The surface this antibody Fv is modelled to cover lies on the Hpt domain-containing protein of Victivallis vadensis, where short stretches of helix meet their connecting loops in a mix of acidic, basic and nonpolar side chains. All structures here are computed, and every effect on binding is judged from those models rather than measured.

Target: MKSAILDHLRENFEITGDNAVMVLDTYCQTLERHVRELGAAINDEDILKIRAVTHSMMGCSSNVGAISILKRAGEINQAAHRRDLSAARRSYALLCEEVRNLD

Starting Fv: VH: QVQLVESGGGLIQPGGSLRLSCAVSGFISSIRSMTWVRQAPGKGLEWVSVILRSGSTYYADSVVGRFTISRDNSKNTLYLQMNSLRAEDTAVYYCASTIPSDRGSSGLNYWGQGTLVTVSS VL: DIQMTQSPSTLSASVGDRVTITCRASQSIEDLLAWYQQKPGKAPKLLIYDASKLQSGVPSRFSGSGSGTEFTLTISSLQPDDFATYYCQQTYDSSRITFGQGTKVDIK

Structure prediction before any mutation:
């Protein structure tokens, strides 16, 4: 995933070198925070918070070309709109696996 | 059977402190959101505070900074620590909870009988 | 905060009447609204959740409808046990719970 993000930054924004590393590091820190916030919101059964956090994740992930994270956040967002917490929990588990395997 | 029983109400002077307890039976309190709601004499229902399943806490603007919600999972008990009490805090205080749901939010379907707090000189 | 406004504040009705109480939210809350009944000296009792779903043990003469910002509680044929105060509550924002101001249903 990280190399795909670096390719996206270079190809779409002409961002390379130390600047691309800084953007990637910022994205990863933001992603870790979002994943924690999303876990708490799902545990709280807080549909409104799930929608808000996943919306932010989709925006950030789209900007850096993190396609797999964008897809998972979108699935969780749509499950929250349907008020389907079981589907949200399943997609969250897959998201967590993808984040753990980031490297 | 689910039961919520409040205790710790009484007469206190302005500026005083009081701790309310809500004994929970029939479920483990950490698996639900737990809520304090108060009702001044002859008035409507006013939300005071909530503690979510995650442990996150939220407060009404009228009590933030003065009241603290907490729970003790080993005693299955919800608390409301009330400091810097004012005459306008005079009310019956209820604890309440919801049934967990795969659809998210639902109404407060369990209520205690309430405990009276009177703040007066 | 999501403000909840009930109307009327008070109404008088006779046994057998059809009673309708309205609740308005300051923003859309979808169908995430609950109704409560409270009698003097008692805790509130949940009647309706998700705008229209009847809580277990509540008589079928109670019904709820609405979505978005406008909601109604209806008692199809008022019984003596139904003289009470009724509150709506939005369940949309679990971190900022708000109630309507209440509607008192009085005899005649």
């Amino acid at each position: 995933m990280k190399s795909a993000i670096l390719d996206h930054l270079r190809e779409n924004f002409e961002i390379t070198g130390d600047n691309a590393v800084m953007v990637l590091d910022t994205y990863c820190q933001t992603l870790e925070r979002h994943v924690r916030e999303l876990g708490a919101a799902i545990n709280d059964e807080d549909i409104l918070k799930i929608r808000a956090v996943t919306h932010s994740m989709m925006g950030c992930s789209s900007n850096v070309g993190a396609i797999s994270i964008l897809k998972r956040a979108g699935e969780i967002n749509q499950a929250a709109h349907r008020r389907d917490l079981s589907a949200a929990r399943r997609s969250y588990a897959l998201l967590c696996e993808e984040v753990r395997n980031l490297d | 059977q689910v039961q919520l029983v409040e205790s710790g109400g009484g007469l206190i002077q302005p500026g005083g402190s009081l701790r309310l307890s809500c004994a929970v039976s029939g479920f483990i309190s950490s698996i639900r959101s737990m809520t304090w709601v108060r009702q001044a004499p002859g008035k409507g229902l006013e939300w005071v505070s909530v503690i979510l399943r995650s442990g996150s806490t939220y407060y009404a603007d009228s009590v933030v900074g003065r009241f603290t919600i907490s729970r003790d999972n080993s005693k299955n008990t919800l608390y409301l620590q009330m400091n810097s009490l004012r005459a306008e805090d005079t009310a019956v205080y209820y604890c309440a909870s919801t049934i967990p749901s795969d659809r998210g939010s639902s109404g407060l379907n369990y209520w205690g009988q309430g405990t009276l707090v009177t703040v007066s000189s | 905060d999501i403000q909840m406004t009930q109307s009327p504040s008070t109404l008088s009705a006779s046994v057998g009447d059809r009673v309708t109480i309205t609740c308005r939210a300051s923003q859309s809350i979808e169908d995430l609204l609950a109704w409560y009944q409270q009698k003097p000296g008692k805790a509130p009792k949940l009647l309706i959740y998700d705008a229209s779903k009847l809580q277990s043990g509540v008589p079928s003469r109670f019904s709820g409808s609405g979505s978005g910002t406008e909601f109604t509680l209806t008692i199809s044929s008022l019984q003596p046990d139904d003289f009470a105060t009724y509150y709506c509550q939005q369940t949309y924002d679990s971190s900022r719970i708000t109630f309507g101001q209440g509607t008192k249903v009085d005899i005649k």

Numbering runs sequentially along each chain. Binder residues are marked VH or VL; all others belong to the target. Each mutant is built on, and compared with, the incumbent, the best design so far. The first incumbent is the starting Fv, which the model cannot place reliably on the target.

Is it true that VH S54D + VH S101T would leave predicted binding unaffected?

Result: No, it drops. The mutant adds an acid to CDR-H2 and a methyl group to CDR-H3, but still has no dependable pose, so contacts cannot explain the decline.

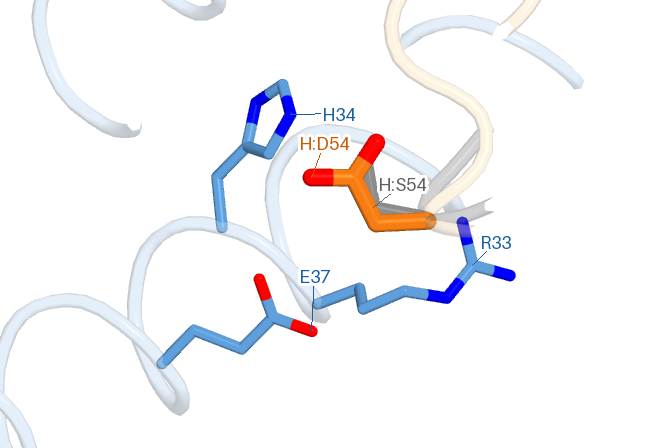
VH S54D near target Arg33, His34 and Glu37, with the old binder laid onto the new pose (old side chain gray, new orange, target residues blue). Dashes in these pictures mark polar contacts in a single prediction; the description keeps to bonds found in a majority of the models.

True or false: VH R53Y + VH S101Y would favor predicted binding.

Result: False; they disfavor it. With tyrosines replacing a charged side chain in CDR-H2 and a small one in CDR-H3, the placement stays uncertain and the cause unknown.

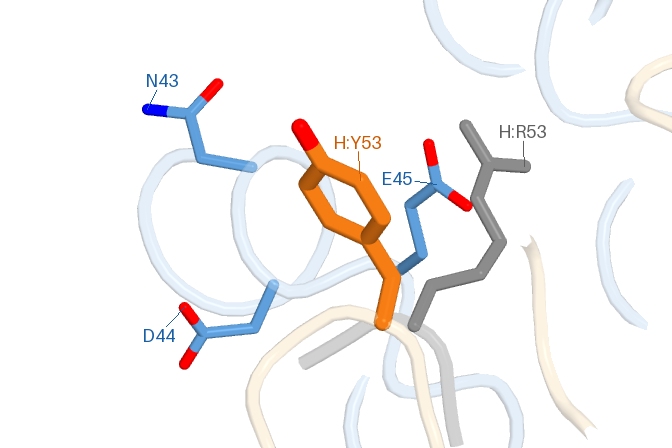
VH R53Y near target Asn43, Asp44 and Glu45, with the old binder laid onto the new pose.

How is predicted binding affected by VH S101P + VL S94D?

Result: Negatively. Proline restricts the CDR-H3 backbone and aspartate adds charge to CDR-L3, but there is no trustworthy interface to interpret.

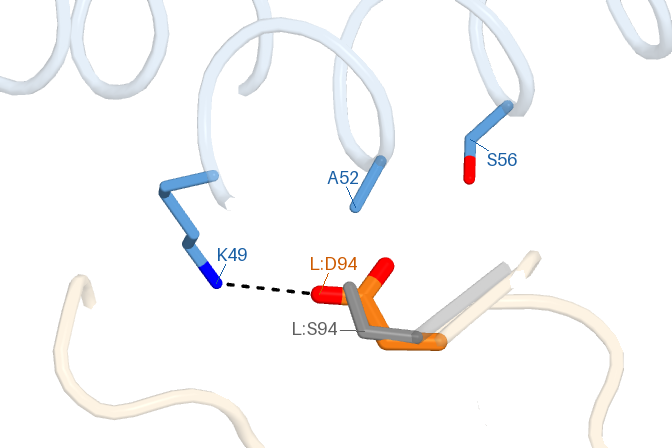
VL S94D near target Lys49, Ala52 and Ser56, with the old binder laid onto the new pose.

Does VH D102Y + VL D93G bring stronger predicted binding?

Result: No, it weakens. Removing an acid from each CDR3 leaves the pose unresolved, and the starting Fv remains the incumbent.

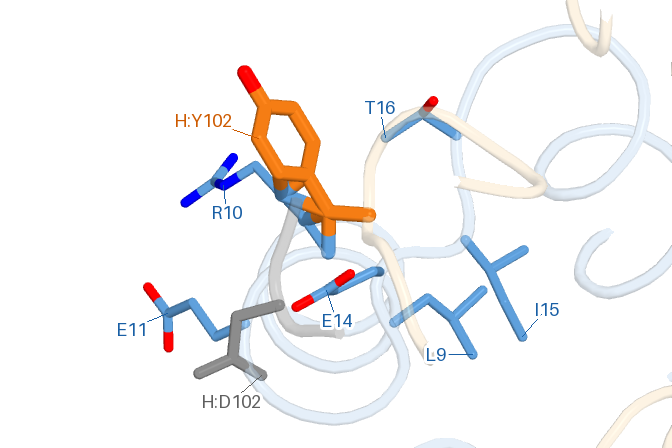
VH D102Y near target Arg10, Glu11 and Glu14, with the old binder laid onto the new pose.

What happens to predicted binding with VH L52F + VH S56H?

Result: It improves greatly, and a credible pose appears. In CDR-H2, VH Phe52 rests against Asp44, while VH His56 grazes Ala40 and Asp44. The broad phenyl ring may help seat the loop, though the replacements are not tested separately. This mutant becomes the incumbent.

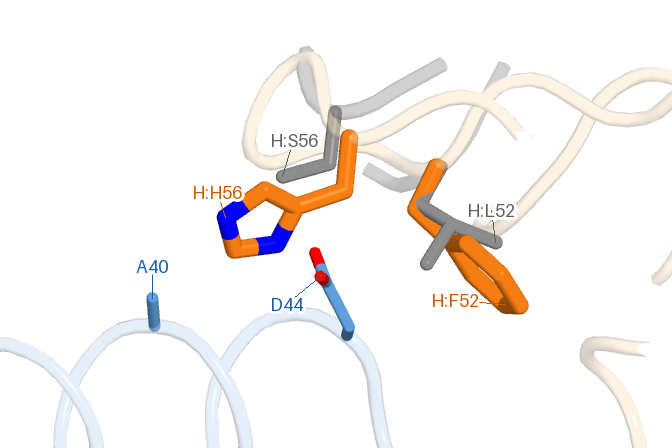
VH L52F + VH S56H beside target Ala40 and Asp44.

Is VH D102L + VH G104L predicted to be harmful or helpful?

Result: Very harmful, apparently. Although close to the like-charged Asp84, the incumbent's VH Asp102 hydrogen-bonds to the backbone of Leu85 and to both backbone and side chain of Ser86. VH Gly104 skims Glu45, Ile47 and Leu85. With leucines the pose becomes unreliable, perhaps because one cannot make the side-chain bonds and the other crowds CDR-H3.

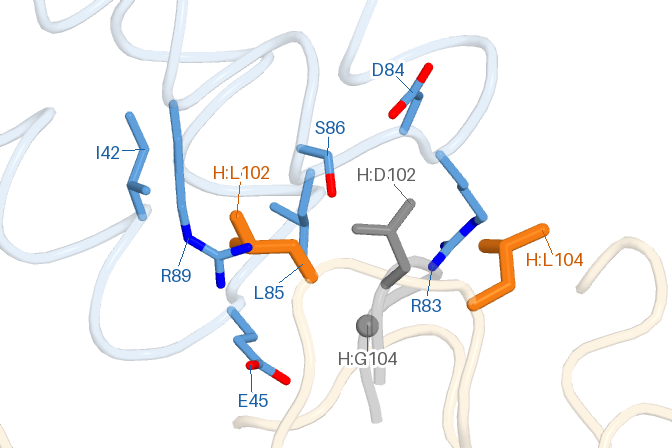
VH D102L + VH G104L near target Glu45, Asp84, Leu85 and Ser86, with the mutant laid onto the earlier design's pose.

Is it true that VL E30I + VL L32T would leave predicted binding unaffected?

Result: No, it falls sharply. In CDR-L1, VL Glu30 forms salt bridges with Arg51 and Arg83, and VL Leu32 lies against Arg83. The mutant cannot be placed with confidence. Isoleucine has no charge to offer these arginines, and threonine has less nonpolar surface; either loss could matter.

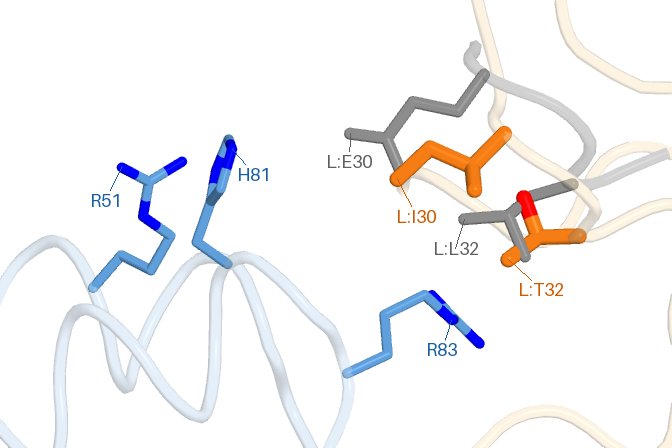
VL E30I + VL L32T near target Arg51, His81 and Arg83.

True or false: VH G107P + VL S95R would favor predicted binding.

Result: True. Where VL Ser95 made no lasting contact, arginine reaches from CDR-L3 to lie against Asp46 and form a salt bridge, a natural match for this acidic loop. VH position 107 has no persistent contact before or after, though proline may stiffen CDR-H3. VH Arg32 also gains hydrogen bonds to the backbone of Asp44 and Glu45. Both replacements pass into the new incumbent.

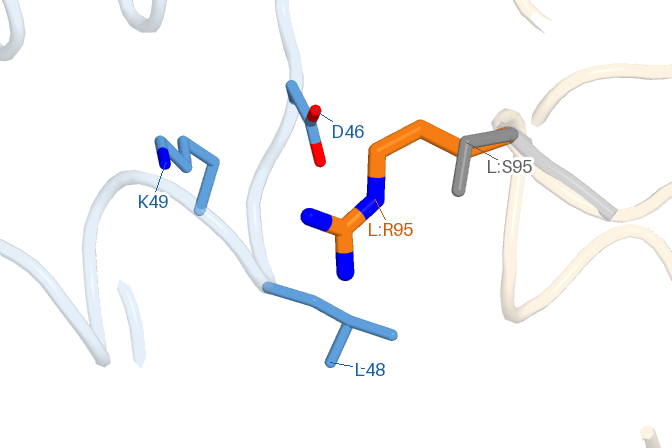
VL S95R beside target Asp46, Leu48 and Lys49.

How is predicted binding affected by VH H56S + VH Y58S?

Result: Positively. VH position 56, back to serine, now brushes only Asp44, and position 58 has no lasting contact with either side chain. The gains lie elsewhere: VH Ser54 settles against Ala40, and VL Arg95 adds a salt bridge to Asp44. Smaller CDR-H2 side chains may allow a closer fit. This mutant takes over as incumbent.

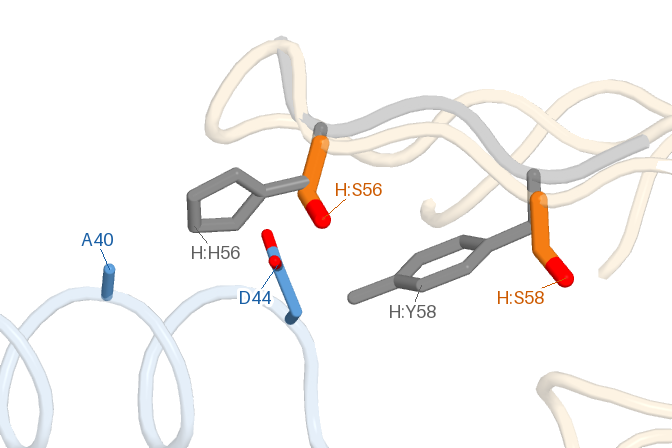
VH H56S + VH Y58S near target Ala40 and Asp44.

Does VL L32D + VL Y92V bring stronger predicted binding?

Result: No, it weakens. VL Asp32 trades leucine's packing against Arg83 for a salt bridge. VL Tyr92 lay against Leu48 and bonded to Arg83 through its own backbone, whereas valine only grazes them. VH Arg103 also comes close to the like-charged Arg83, and VH Asp102 loses its packing with Leu85. The new ion pair seems not to repay these costs.

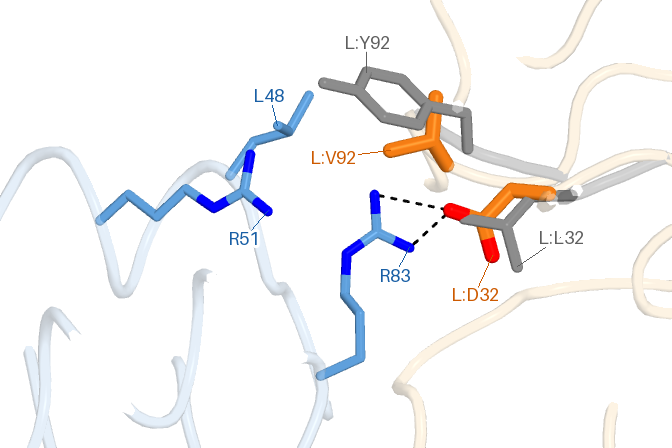
VL L32D + VL Y92V beside target Leu48, Arg51 and Arg83.

What happens to predicted binding with VH R32K + VH S54L?

Result: It gets much weaker. In CDR-H1, VH Lys32 keeps the packing and salt bridge with Glu45 but loses arginine's hydrogen bonds to the backbone of Asp44 and Glu45. VH Leu54 rests on Asn43, giving up serine's fit against Ala40 and its bonds to Asp44. VH Arg53 loses its backbone bond to Asp44 too. Charge alone may be insufficient here: arginine's guanidinium can donate hydrogen bonds over a wider span than lysine's amine.

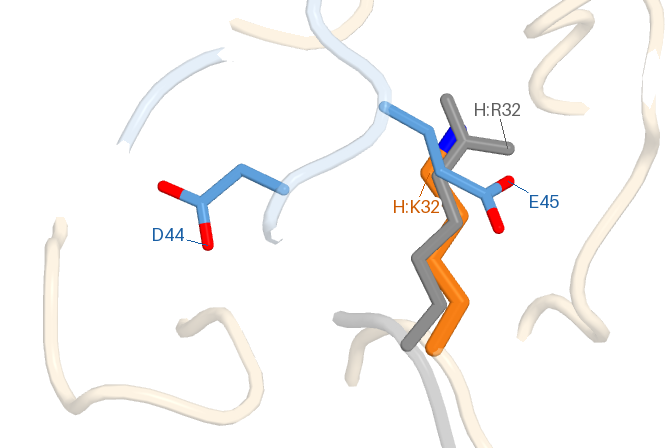
VH R32K beside target Asp44 and Glu45.

Is VH S54F + VH S101T predicted to be harmful or helpful?

Result: Very harmful, apparently. VH Phe54 spreads over Ala40, Asn43 and Asp44 and keeps the backbone bond to Asp44, but lacks serine's hydroxyl bond. VH Thr101 retains its backbone bond to Glu45 and adds a side-chain one. Elsewhere, the links from VH Arg32 to the Glu45 backbone, VL Glu30 to Arg83 and VL Tyr92 to Leu48 disappear. Extra bulk may shift the whole Fv, outweighing local gains.

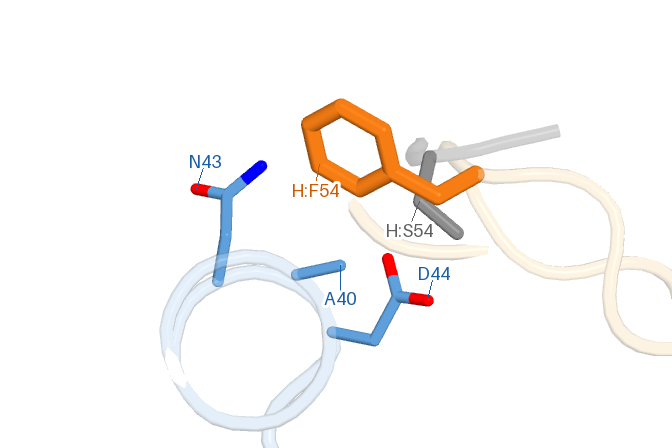
VH S54F beside target Ala40, Asn43 and Asp44.

Is it true that VH D102T + VH R103M would leave predicted binding unaffected?

Result: No, it drops steeply. VH Thr102 holds none of aspartate's contacts with Leu85 and Ser86. VH Met103 leans on Leu85 and loses the backbone bond that arginine made to Arg83. The bonds from VH Arg32 and VH Arg53 to Asp44 also go, suggesting that disturbing CDR-H3 unsettles the neighboring loops.

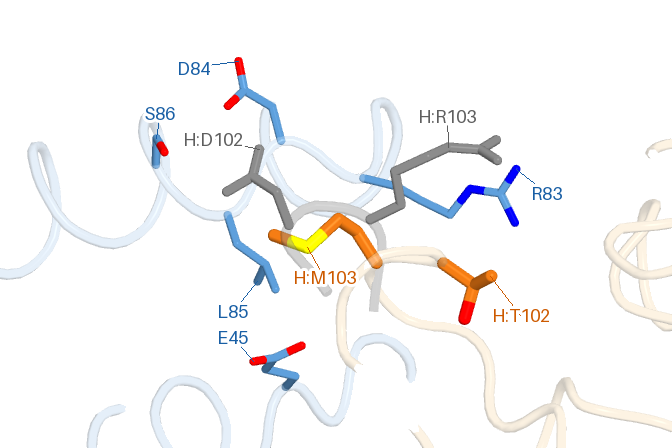
VH D102T + VH R103M near target Arg83, Asp84, Leu85 and Ser86.

True or false: VH R32N + VH D102V would favor predicted binding.

Result: False; they disfavor it. The shorter, neutral VH Asn32 hydrogen-bonds to Glu45, without arginine's salt bridge or hold on the target backbone. VH Val102 keeps the backbone pairing with Leu85 but loses Ser86, and VL Arg95 loses its bridge to Asp44. New bonds from VH Gly104 to Arg83 and VL Tyr92 to Arg51 seem not to compensate.

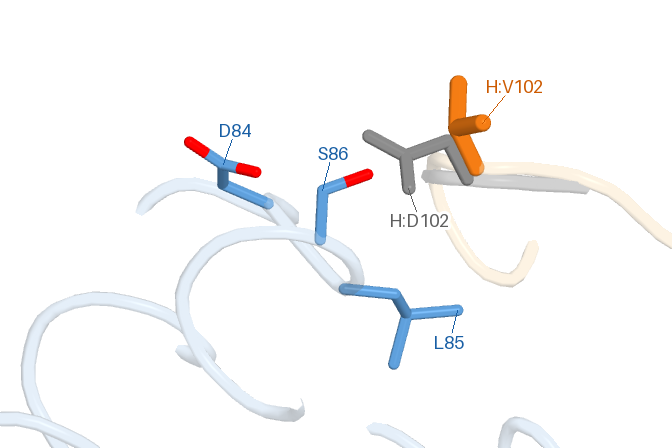
VH D102V beside target Asp84, Leu85 and Ser86.

How is predicted binding affected by VH D102S + VH R103A?

Result: Very negatively. VH Ser102 and VH Ala103 preserve the backbone bonds to Leu85 and Arg83, respectively, yet the bonds to Ser86 vanish. VH Arg32 releases the target backbone, and VH Ser54 leaves Ala40. Escaping the like charge of Asp84 does not appear to make up for this.

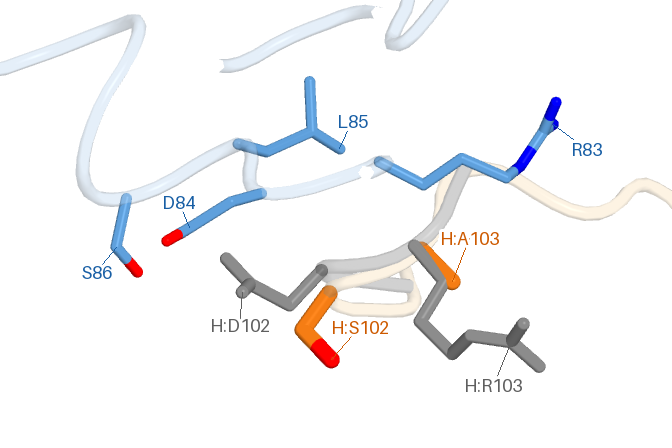
VH D102S + VH R103A beside target Arg83, Asp84, Leu85 and Ser86.

Does VH R103Y + VL S94K bring stronger predicted binding?

Result: No, it weakens greatly. VH Tyr103 merely brushes Arg83, without the backbone bond. VL Ser94 only grazed Asp46; lysine lies against Glu45 and Asp46 and bonds to the backbone of Asp44 and Glu45. VH Arg32 loses those same backbone partners, so lysine may be competing with it. VH Arg53 also loses its bond to Asp44, while VL Glu30 and VL Asp31 gain salt bridges to Arg51 and Arg83, respectively.

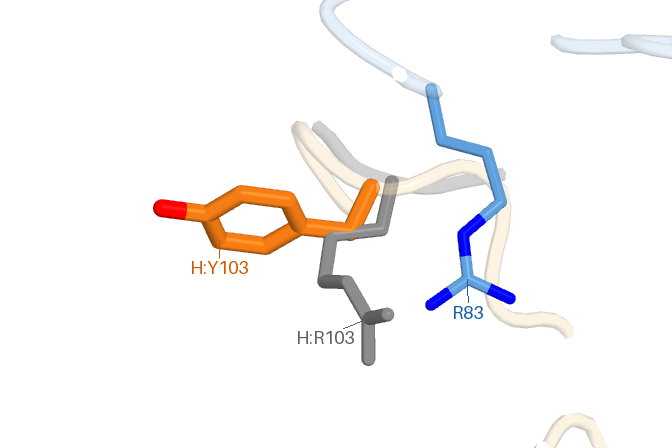
VH R103Y beside target Arg83.

The best design overall is the incumbent established by VH H56S + VH Y58S. It differs from the start by VH L52F + VH Y58S + VH G107P + VL S95R, with a confidently modelled interface and far better predicted binding.

Final Fv: VH: QVQLVESGGGLIQPGGSLRLSCAVSGFISSIRSMTWVRQAPGKGLEWVSVIFRSGSTSYADSVVGRFTISRDNSKNTLYLQMNSLRAEDTAVYYCASTIPSDRGSSPLNYWGQGTLVTVSS VL: DIQMTQSPSTLSASVGDRVTITCRASQSIEDLLAWYQQKPGKAPKLLIYDASKLQSGVPSRFSGSGSGTEFTLTISSLQPDDFATYYCQQTYDSRRITFGQGTKVDIK

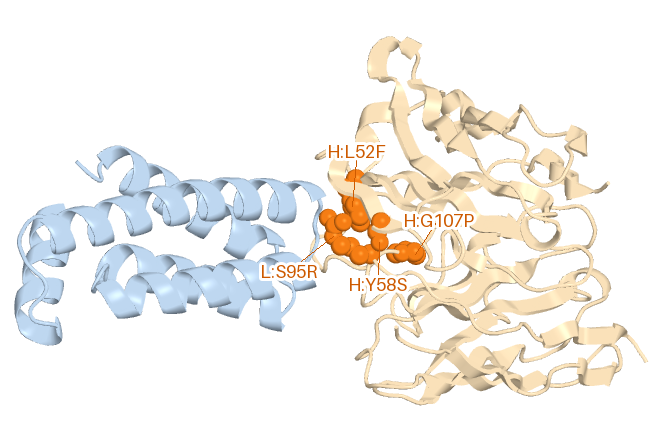
The whole final complex, with the target pale blue, the binder pale orange and side chains that differ from the start as orange spheres.

Because replacements come in pairs, preferences at single positions are inferences. At the acidic Asp44–Asp46 stretch, the predictions favor arginines: VH Arg32 to engage Glu45 and the backbone, and VL Arg95 to bridge Asp44 and Asp46. Beside them they favor an aromatic VH Phe52 against Asp44 and a small, hydroxyl-bearing VH Ser54 between Ala40 and Asp44, with serines at VH 56 and 58.

At Arg83–Ser86, they favor VH Asp102 for its hydrogen bonds to Ser86, with VH Arg103 and VH Gly104 retained. Around Arg83 and Leu48, they favor the acid VL Glu30 together with packing from VL Leu32 and VL Tyr92.

The predictions argue against bulk at VH 54 or 104, replacing VH Arg32 or the VH Asp102–Arg103 pair, and gaining a salt bridge or extra packing at the expense of hydrogen bonds already in place.